# Fitting an antibody to PqqA binding protein 2

How do you cover a greasy helical surface when acidic side chains run through it? Burying hydrocarbon pays, but burying a carboxylate without a partner costs. That is the problem this site on PqqA binding protein 2, from Pseudomonas putida, poses for an antibody Fv.

Here is the target: MNLIDRQQALALGRGLRLDWEPRKACHVLLYAGGIIELNASAGWVLELLDGHSTVATVIDRLAQRFPNVPGLEEDVLAFLEVARAKSWIE

Here is our starting design: VH: EVQLVESGGGLVQPGGSLRLSCAASGFYIIYLGMNWVRQAPGKGLEWVGQIRRKSNGYTTHYAESVKGRFTISRDDSKNSLYLQMNSLKTEDTAVYYCARKENSLVGLESYWGQGTTVTVSS VL: DIVMTQTPLSLSVTPGQPASISCKSSQSLLNSNGKNLLNWVLQKPGQSPQRLIYEASKRDSGVPDRFSGSGSGTDFTLKISRVEAEDVGVYYCMQYYSNPTFGQGTKLEIK

Modelled complex:
Amino acid sequence: MNLIDRQQALALGRGLRLDWEPRKACHVLLYAGGIIELNASAGWVLELLDGHSTVATVIDRLAQRFPNVPGLEEDVLAFLEVARAKSWIE
Amino acid sequence: EVQLVESGGGLVQPGGSLRLSCAASGFYIIYLGMNWVRQAPGKGLEWVGQIRRKSNGYTTHYAESVKGRFTISRDDSKNSLYLQMNSLKTEDTAVYYCARKENSLVGLESYWGQGTTVTVSS
Amino acid sequence: DIVMTQTPLSLSVTPGQPASISCKSSQSLLNSNGKNLLNWVLQKPGQSPQRLIYEASKRDSGVPDRFSGSGSGTDFTLKISRVEAEDVGVYYCMQYYSNPTFGQGTKLEIK
């Protein structure tokens, strides 16, 4: 297995931008060929990926925002694995 | 490239046994609870059972219609989910899907497999 | 088990017109965190099911904004503001407050 390391820093994939679409009240991923409308939790995680913060730090920030969520760390890691498979992150 | 693929379906006589597999690719199931859902021909969707992730003790739950006859297991190192079906009945005839279990606290993306067909007939 | 009741069981809609599907649960689906644990799922002809709406009202990634979910507790509604040909299929509500259960399904067809 090639699991995401909690000590690594992640960023959006090359050529992608994360933006907020006020008319649809959602985050969007912008790429050369179009737009992907994101669900709320995808937006929450992706907006914290700056290429410098470790995954552990991102999880800590989400835990502060969403206290008392059992299994939050594993939920975030599960999302990041899918995001990597979709080339949304690098 | 992200997908779940079920296999192991086929024709079996009543009282027989069959083992289904679900292989994940493009992501790892180690952090996820997993469901089995079935659909009889011309009918709606019916939840069969679930297995929770390692941090939740791999606990399982089953629909009353299959309890005692079906067993869900997983092998996280092989990225695979299994459904052992014993004492099969004609009403177990269905397409069987594996799917990621819903997480009530963070809305993760949903993935369903393509399904594998089980036919229980004399 | 929580019983999920959908109405109508069948819809025939002219393209461009709205559609509305009701789902009622035998028990409240509102959890202690204020979230309604209900999904809307679409199964297009010959395809696997796909989730459209989670937590009663939140669209999944990639789902067009013409789909909207509403309701709380025991009464839930899926609306399609303008039906398109690609929307044909069977729509299910599904609760995950307890062991999951599905509504009977609503078949949507184009007139």

Every structure and binding outcome here is computed, not measured. H: and L: mark heavy- and light-chain residues, target residues have no prefix, and numbering is sequential along each chain. Each mutant is made from the best design so far, which we call the reference.

## The heavy-chain loops and the acidic helix

We begin with leucine in place of H:Asn103, phenylalanine in place of H:Leu105 and isoleucine in place of H:Leu108. Against the reference, the prediction is a tie. The ring reaches a hydrophobic patch including Trp44, Phe66 and Leu72, but H:Leu103 cannot keep the side-chain hydrogen bond to Asp75. Gain and loss may cancel, and the reference stays.

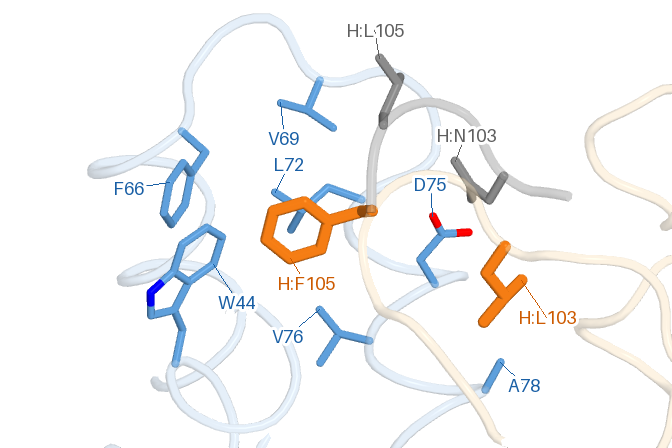
Phenylalanine in place of H:Leu105 and leucine in place of H:Asn103 near Trp44, Phe66 and Asp75, with old side chains gray, new ones orange and target residues blue. Only one of the repeated predictions is pictured each time, with dashes for its possible hydrogen bonds; the discussion ignores those that don't recur across predictions.

With tyrosine in place of H:Leu32 and aspartate in place of H:Asn56, predicted affinity is lower. Tyrosine meets Ala78 just as leucine does, and neither residue at H:56 holds a contact. The antibody shifts, and H:Phe27 leaves Val82, perhaps to accommodate the larger ring.

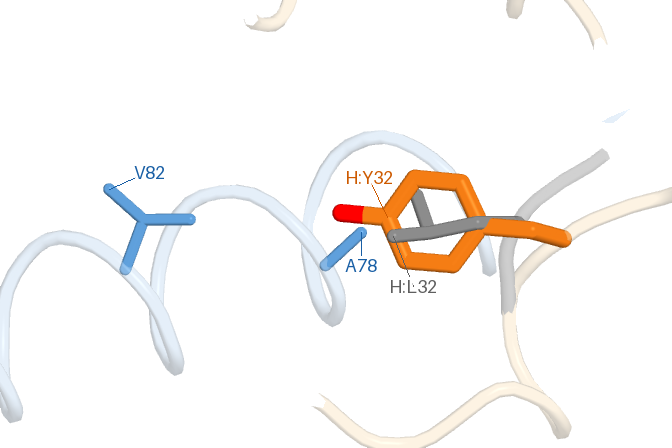
Tyrosine in place of H:Leu32, with Ala78 and Val82.

Take lysine in place of H:Gly26, tyrosine in place of H:Arg53 and leucine in place of L:Asp60. This mutant is expected to bind worse. It cannot be placed reliably, so we can only suspect the loss of arginine's salt bridges to Glu74 and Asp75, or aspartate's hydrogen bond to Asn39.

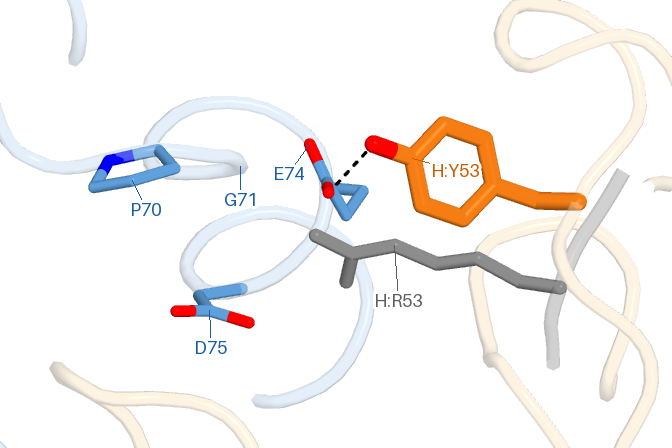
Tyrosine in place of H:Arg53, with Glu74 and Asp75.

With leucine in place of H:Tyr28 and histidine in place of H:Ser55, the predicted advantage goes to the reference. There, tyrosine covers the target's N-terminus and serine hydrogen-bonds to Glu74. The mutant's position is too uncertain to say what replaces them.

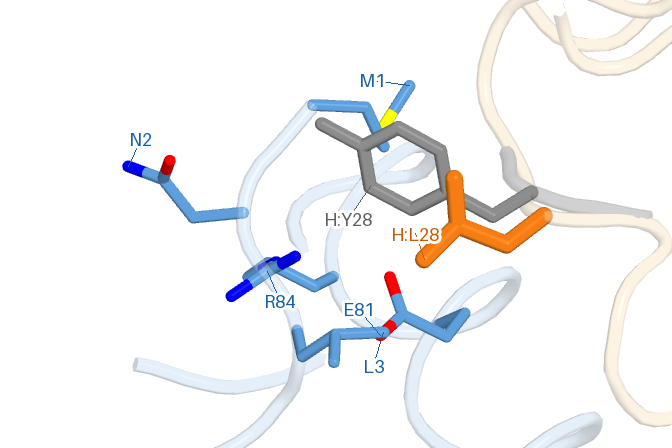
Leucine in place of H:Tyr28, with Met1, Asn2 and Leu3.

Now try tryptophan in place of H:Gly26, tyrosine in place of H:Leu108 and lysine in place of L:Ser61. Computed affinity is far lower, and no dependable arrangement emerges. The original leucine rests against Ala78 and Phe79, where tyrosine may be too bulky, but all three mutations add bulk.

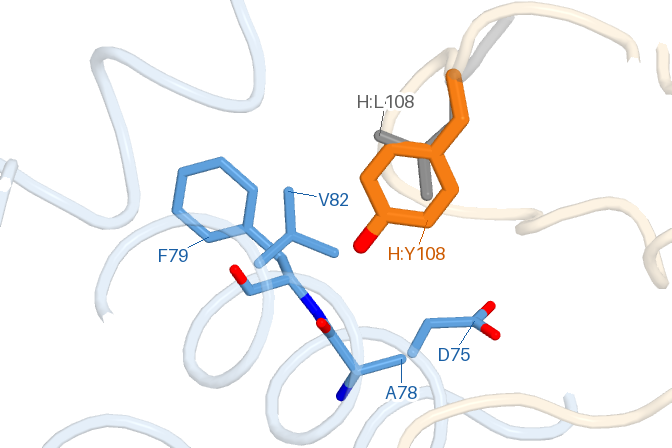
Tyrosine in place of H:Leu108 near Ala78 and Phe79, with the old binder laid onto the new pose.

A mutant with histidine in place of H:Gly26, asparagine in place of H:Ser55 and isoleucine in place of H:Leu105 is expected to bind about equally. Histidine only grazes the target, asparagine keeps the Glu74 hydrogen bond, and isoleucine stays on Val69. These positions seem to do much the same jobs as before.

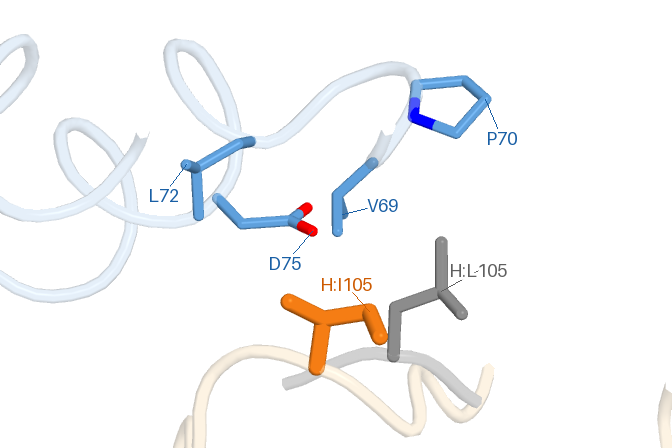
Isoleucine in place of H:Leu105, with Val69 and Pro70.

For leucine in place of H:Tyr28 and tryptophan in place of H:Glu109, the prediction favors the reference. Tryptophan spreads across Phe79, Val82 and Trp88, but the salt bridge to Lys86 goes, as does tyrosine's hydrogen bond to the Asn2 backbone. The added packing apparently fails to repay the losses.

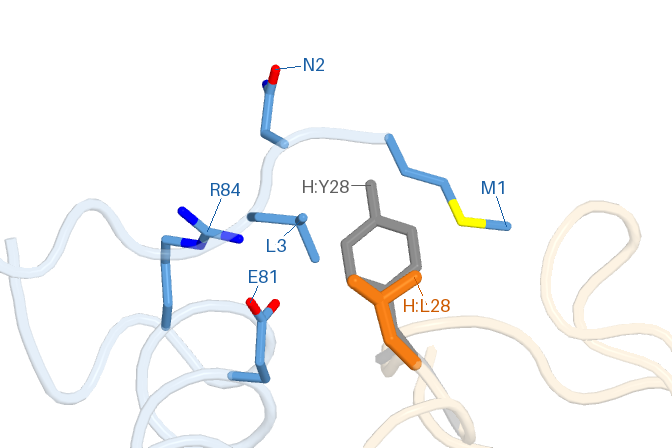
Leucine in place of H:Tyr28, with Met1, Leu3 and Glu81.

## Around Asp75 and Phe79

With isoleucine in place of both H:Leu105 and H:Leu108, modelled affinity is similar. H:Ile105 keeps Val69 but lets go of Pro70, while H:Ile108 trades Ala78 and Phe79 for Asp75. The Lys86 salt bridge disappears here too, so it may be dispensable. Our reference is still the starting design.

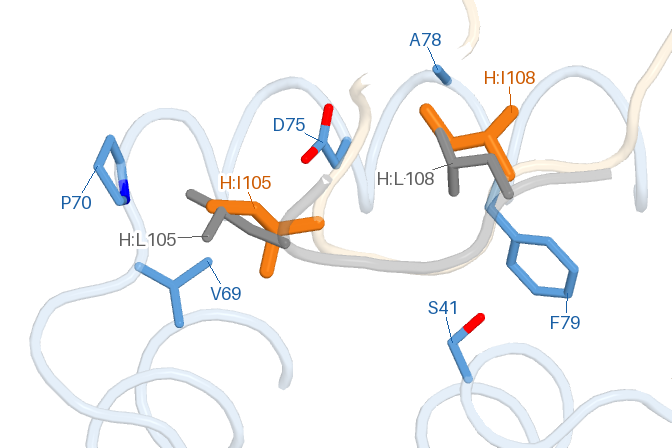
Isoleucine in place of H:Leu105 and H:Leu108, with Val69, Asp75 and Phe79.

Consider histidine in place of H:Ser55, lysine in place of H:Asn103 and glutamate in place of H:Gly107. Binding is predicted to be about equal. Histidine rests on Gly71, lysine finds no lasting partner, and glutamate preserves glycine's backbone bonds to Asn39 and Ser41. New packing by H:Val106 may offset the lost bonds to Glu74 and Asp75. Nothing carries forward.

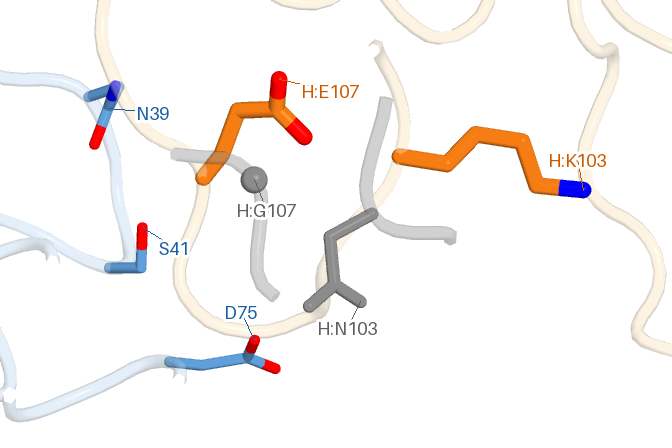
Glutamate in place of H:Gly107 and lysine in place of H:Asn103, with Asn39, Ser41 and Asp75.

With arginine in place of H:Ser55 and lysine in place of H:Asn103, the predicted advantage goes to the mutant. Arginine gives up serine's Glu74 bond and lies against Gly71, while lysine turns a hydrogen bond with Asp75 into a salt bridge. Positive charge plausibly suits this acidic stretch, though we cannot divide the credit. This becomes the reference.

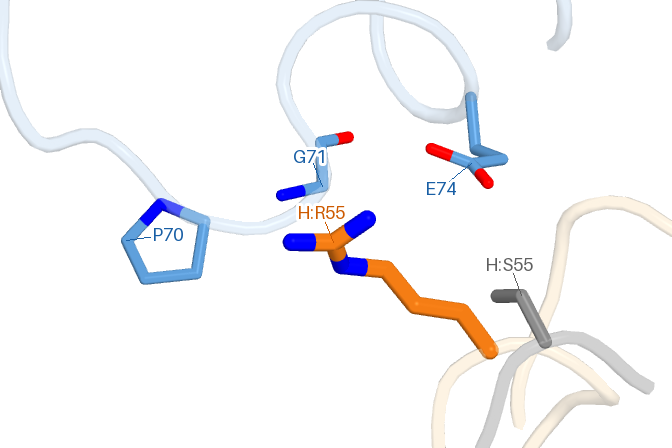
Arginine in place of H:Ser55, with Gly71 and Glu74.

With phenylalanine in place of H:Tyr28 and leucine in place of H:Gly107, computed affinity is similar. The ring keeps its packing but, lacking a hydroxyl, loses the Asn2 hydrogen bond. Leucine's new contacts with Ser41, Asp75 and Val76 may compensate. We keep the reference.

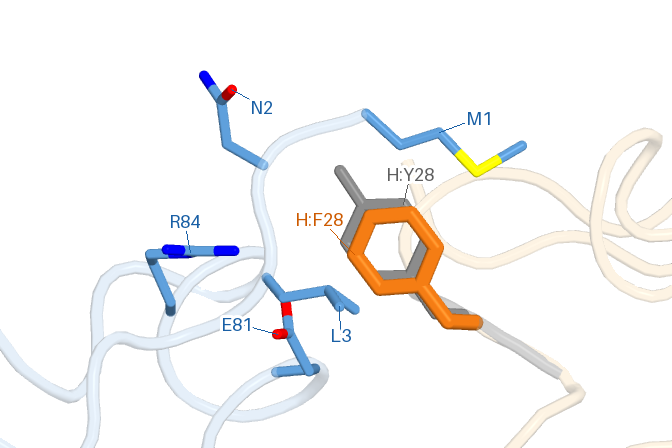
Phenylalanine in place of H:Tyr28, with Met1, Asn2 and Glu81.

A mutant with asparagine in place of H:Arg53 and valine in place of H:Leu108 is expected to bind worse. A salt bridge to Asp75 gives way to a hydrogen bond with Glu74, and the shorter valine touches Ala78 instead of Phe79. Either could be responsible.

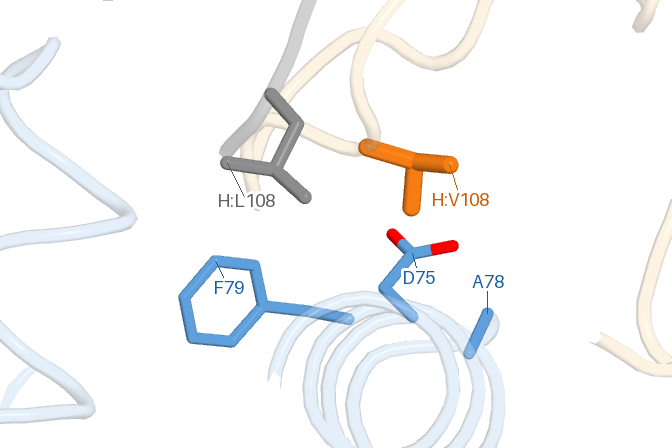
Valine in place of H:Leu108 near Ala78 and Phe79, with the old binder laid onto the new pose.

Next come serine in place of H:Arg55, proline in place of H:Gly107 and isoleucine in place of H:Leu108. The reference has the predicted advantage. Serine regains Glu74, the H:107 backbone bond moves from Asn39 to Ser41, and isoleucine adds Asp75 to its Phe79 contact. These contacts offer no clear explanation, though the lost charge may matter.

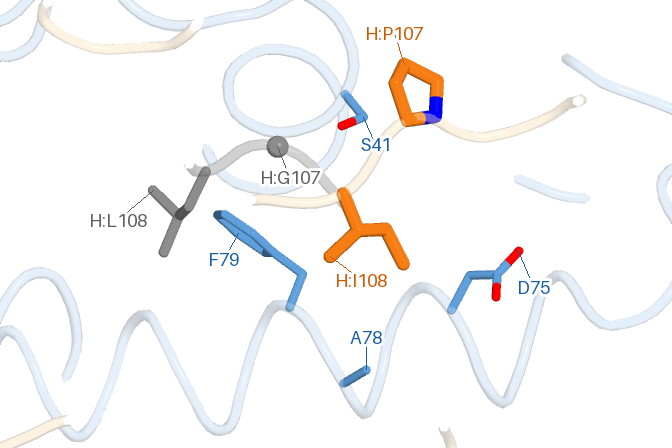
Isoleucine in place of H:Leu108 and proline in place of H:Gly107 near Ser41 and Phe79, with the old binder laid onto the new pose.

With asparagine in place of H:Lys103, phenylalanine in place of H:Leu105 and tyrosine in place of L:Leu37, predicted affinity is lower. Phenylalanine reaches Phe66, Leu72 and Val76, whereas leucine only brushes Ser41 and Trp44. But lysine's salt bridge is gone, asparagine scarcely reaches Asp75, and L:37 still has no stable contact.

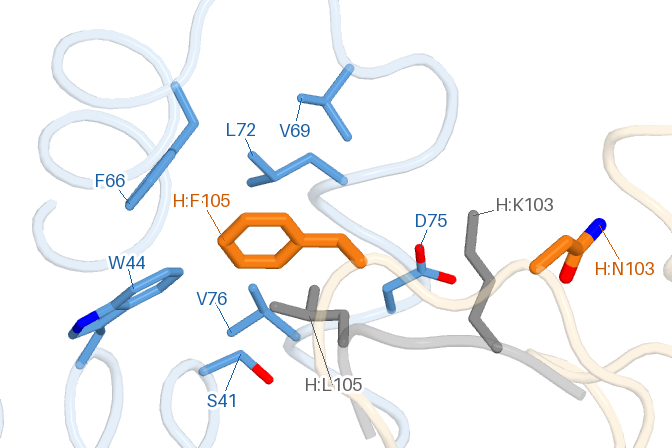
Phenylalanine in place of H:Leu105 and asparagine in place of H:Lys103, with Phe66, Leu72 and Asp75.

## From Asn39 to the N-terminus

A mutant with phenylalanine in place of H:Leu105 and proline in place of H:Gly107 is expected to bind far worse. The ring nestles among Trp44, Leu62 and Phe66, and proline keeps the Asn39 backbone bond, yet the antibody sits differently. A snug local fit may come at the expense of the whole interface.

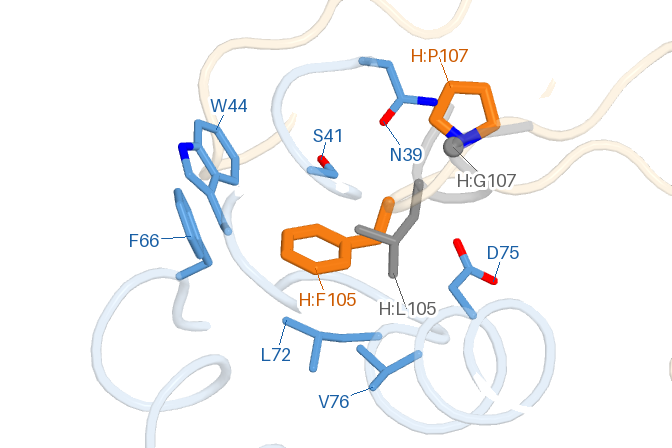
Phenylalanine in place of H:Leu105 and proline in place of H:Gly107, with Asn39, Trp44 and Phe66.

Now take asparagine in place of H:Val106, proline in place of H:Gly107 and tyrosine in place of L:Ser61. The prediction favors the mutant. Where valine only skims Ser41, the H:Asn106 backbone bonds to Asn39 and Ser41. Proline exchanges glycine's Asn39 bond for packing against Ser41, Ala42 and Phe79. Tyrosine gives up serine's hydrogen bond to cover Leu38, Asn39, Ala42 and Trp88. The three may cooperate, and all enter the reference.

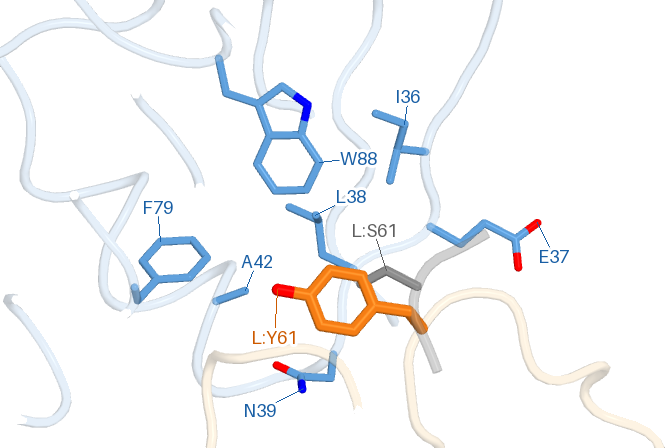
Tyrosine in place of L:Ser61, with Leu38, Asn39, Ala42 and Trp88.

With histidine in place of H:Tyr28 and asparagine in place of H:Lys103, predicted affinity is higher. Histidine keeps tyrosine's packing and adds hydrogen bonds to Glu81 and the Met1 backbone. In this reference, lysine merely leans on Asp75, whereas asparagine also hydrogen-bonds to it. Better polar pairing probably explains the gain, and we keep both mutations.

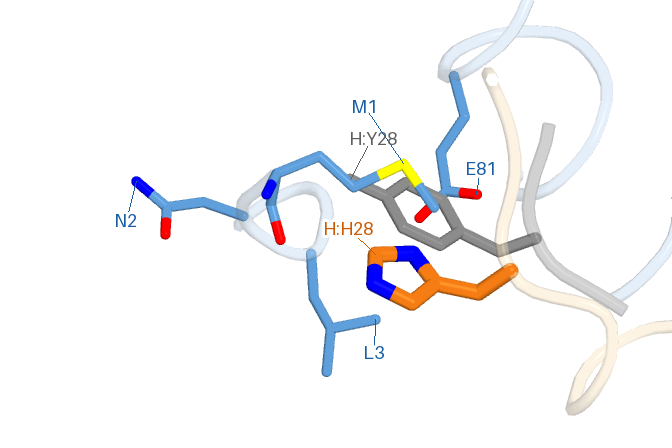
Histidine in place of H:Tyr28, with Met1, Leu3 and Glu81.

## The whole interface

That gives us the best design overall: VH: EVQLVESGGGLVQPGGSLRLSCAASGFHIIYLGMNWVRQAPGKGLEWVGQIRRKRNGYTTHYAESVKGRFTISRDDSKNSLYLQMNSLKTEDTAVYYCARKENSLNPLESYWGQGTTVTVSS VL: DIVMTQTPLSLSVTPGQPASISCKSSQSLLNSNGKNLLNWVLQKPGQSPQRLIYEASKRDYGVPDRFSGSGSGTDFTLKISRVEAEDVGVYYCMQYYSNPTFGQGTKLEIK

It differs from the start at H:His28, H:Arg55, H:Asn106, H:Pro107 and L:Tyr61. It is predicted to bind far better, with a confidently modelled interface.

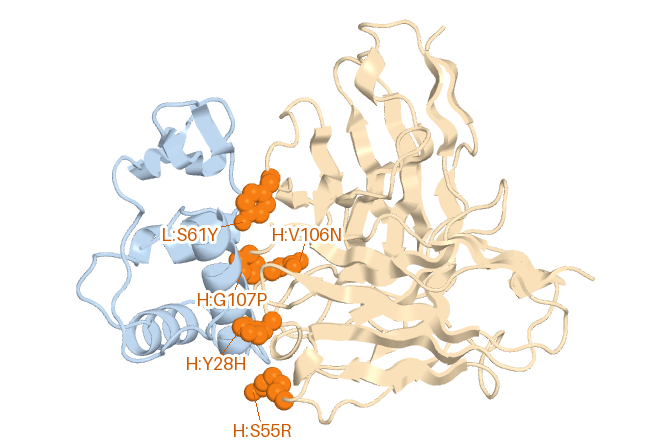
The final complex, with the target pale blue, the binder pale orange and side chains that differ from the start as orange spheres.

So what does this target want? The predictions favor partners for its acids: arginines at H:53 and H:55 for Asp75 and Glu74, a hydrogen-bond donor at H:103, and a polar ring at H:28 for Glu81. They favor backbone bonds from H:105 and H:106 around Ser41, flanked by leucines at H:105 and H:108 and an aromatic ring at L:61 against Trp88. Proline at H:107 appears in a gain only alongside H:Asn106 and L:Tyr61.

The predictions disfavor mutants that remove H:Arg53 or put leucine at H:28, although neither mutation is tested alone. They also discourage bulk for its own sake: phenylalanine at H:105 adds contacts every time, yet no mutant carrying it comes out ahead.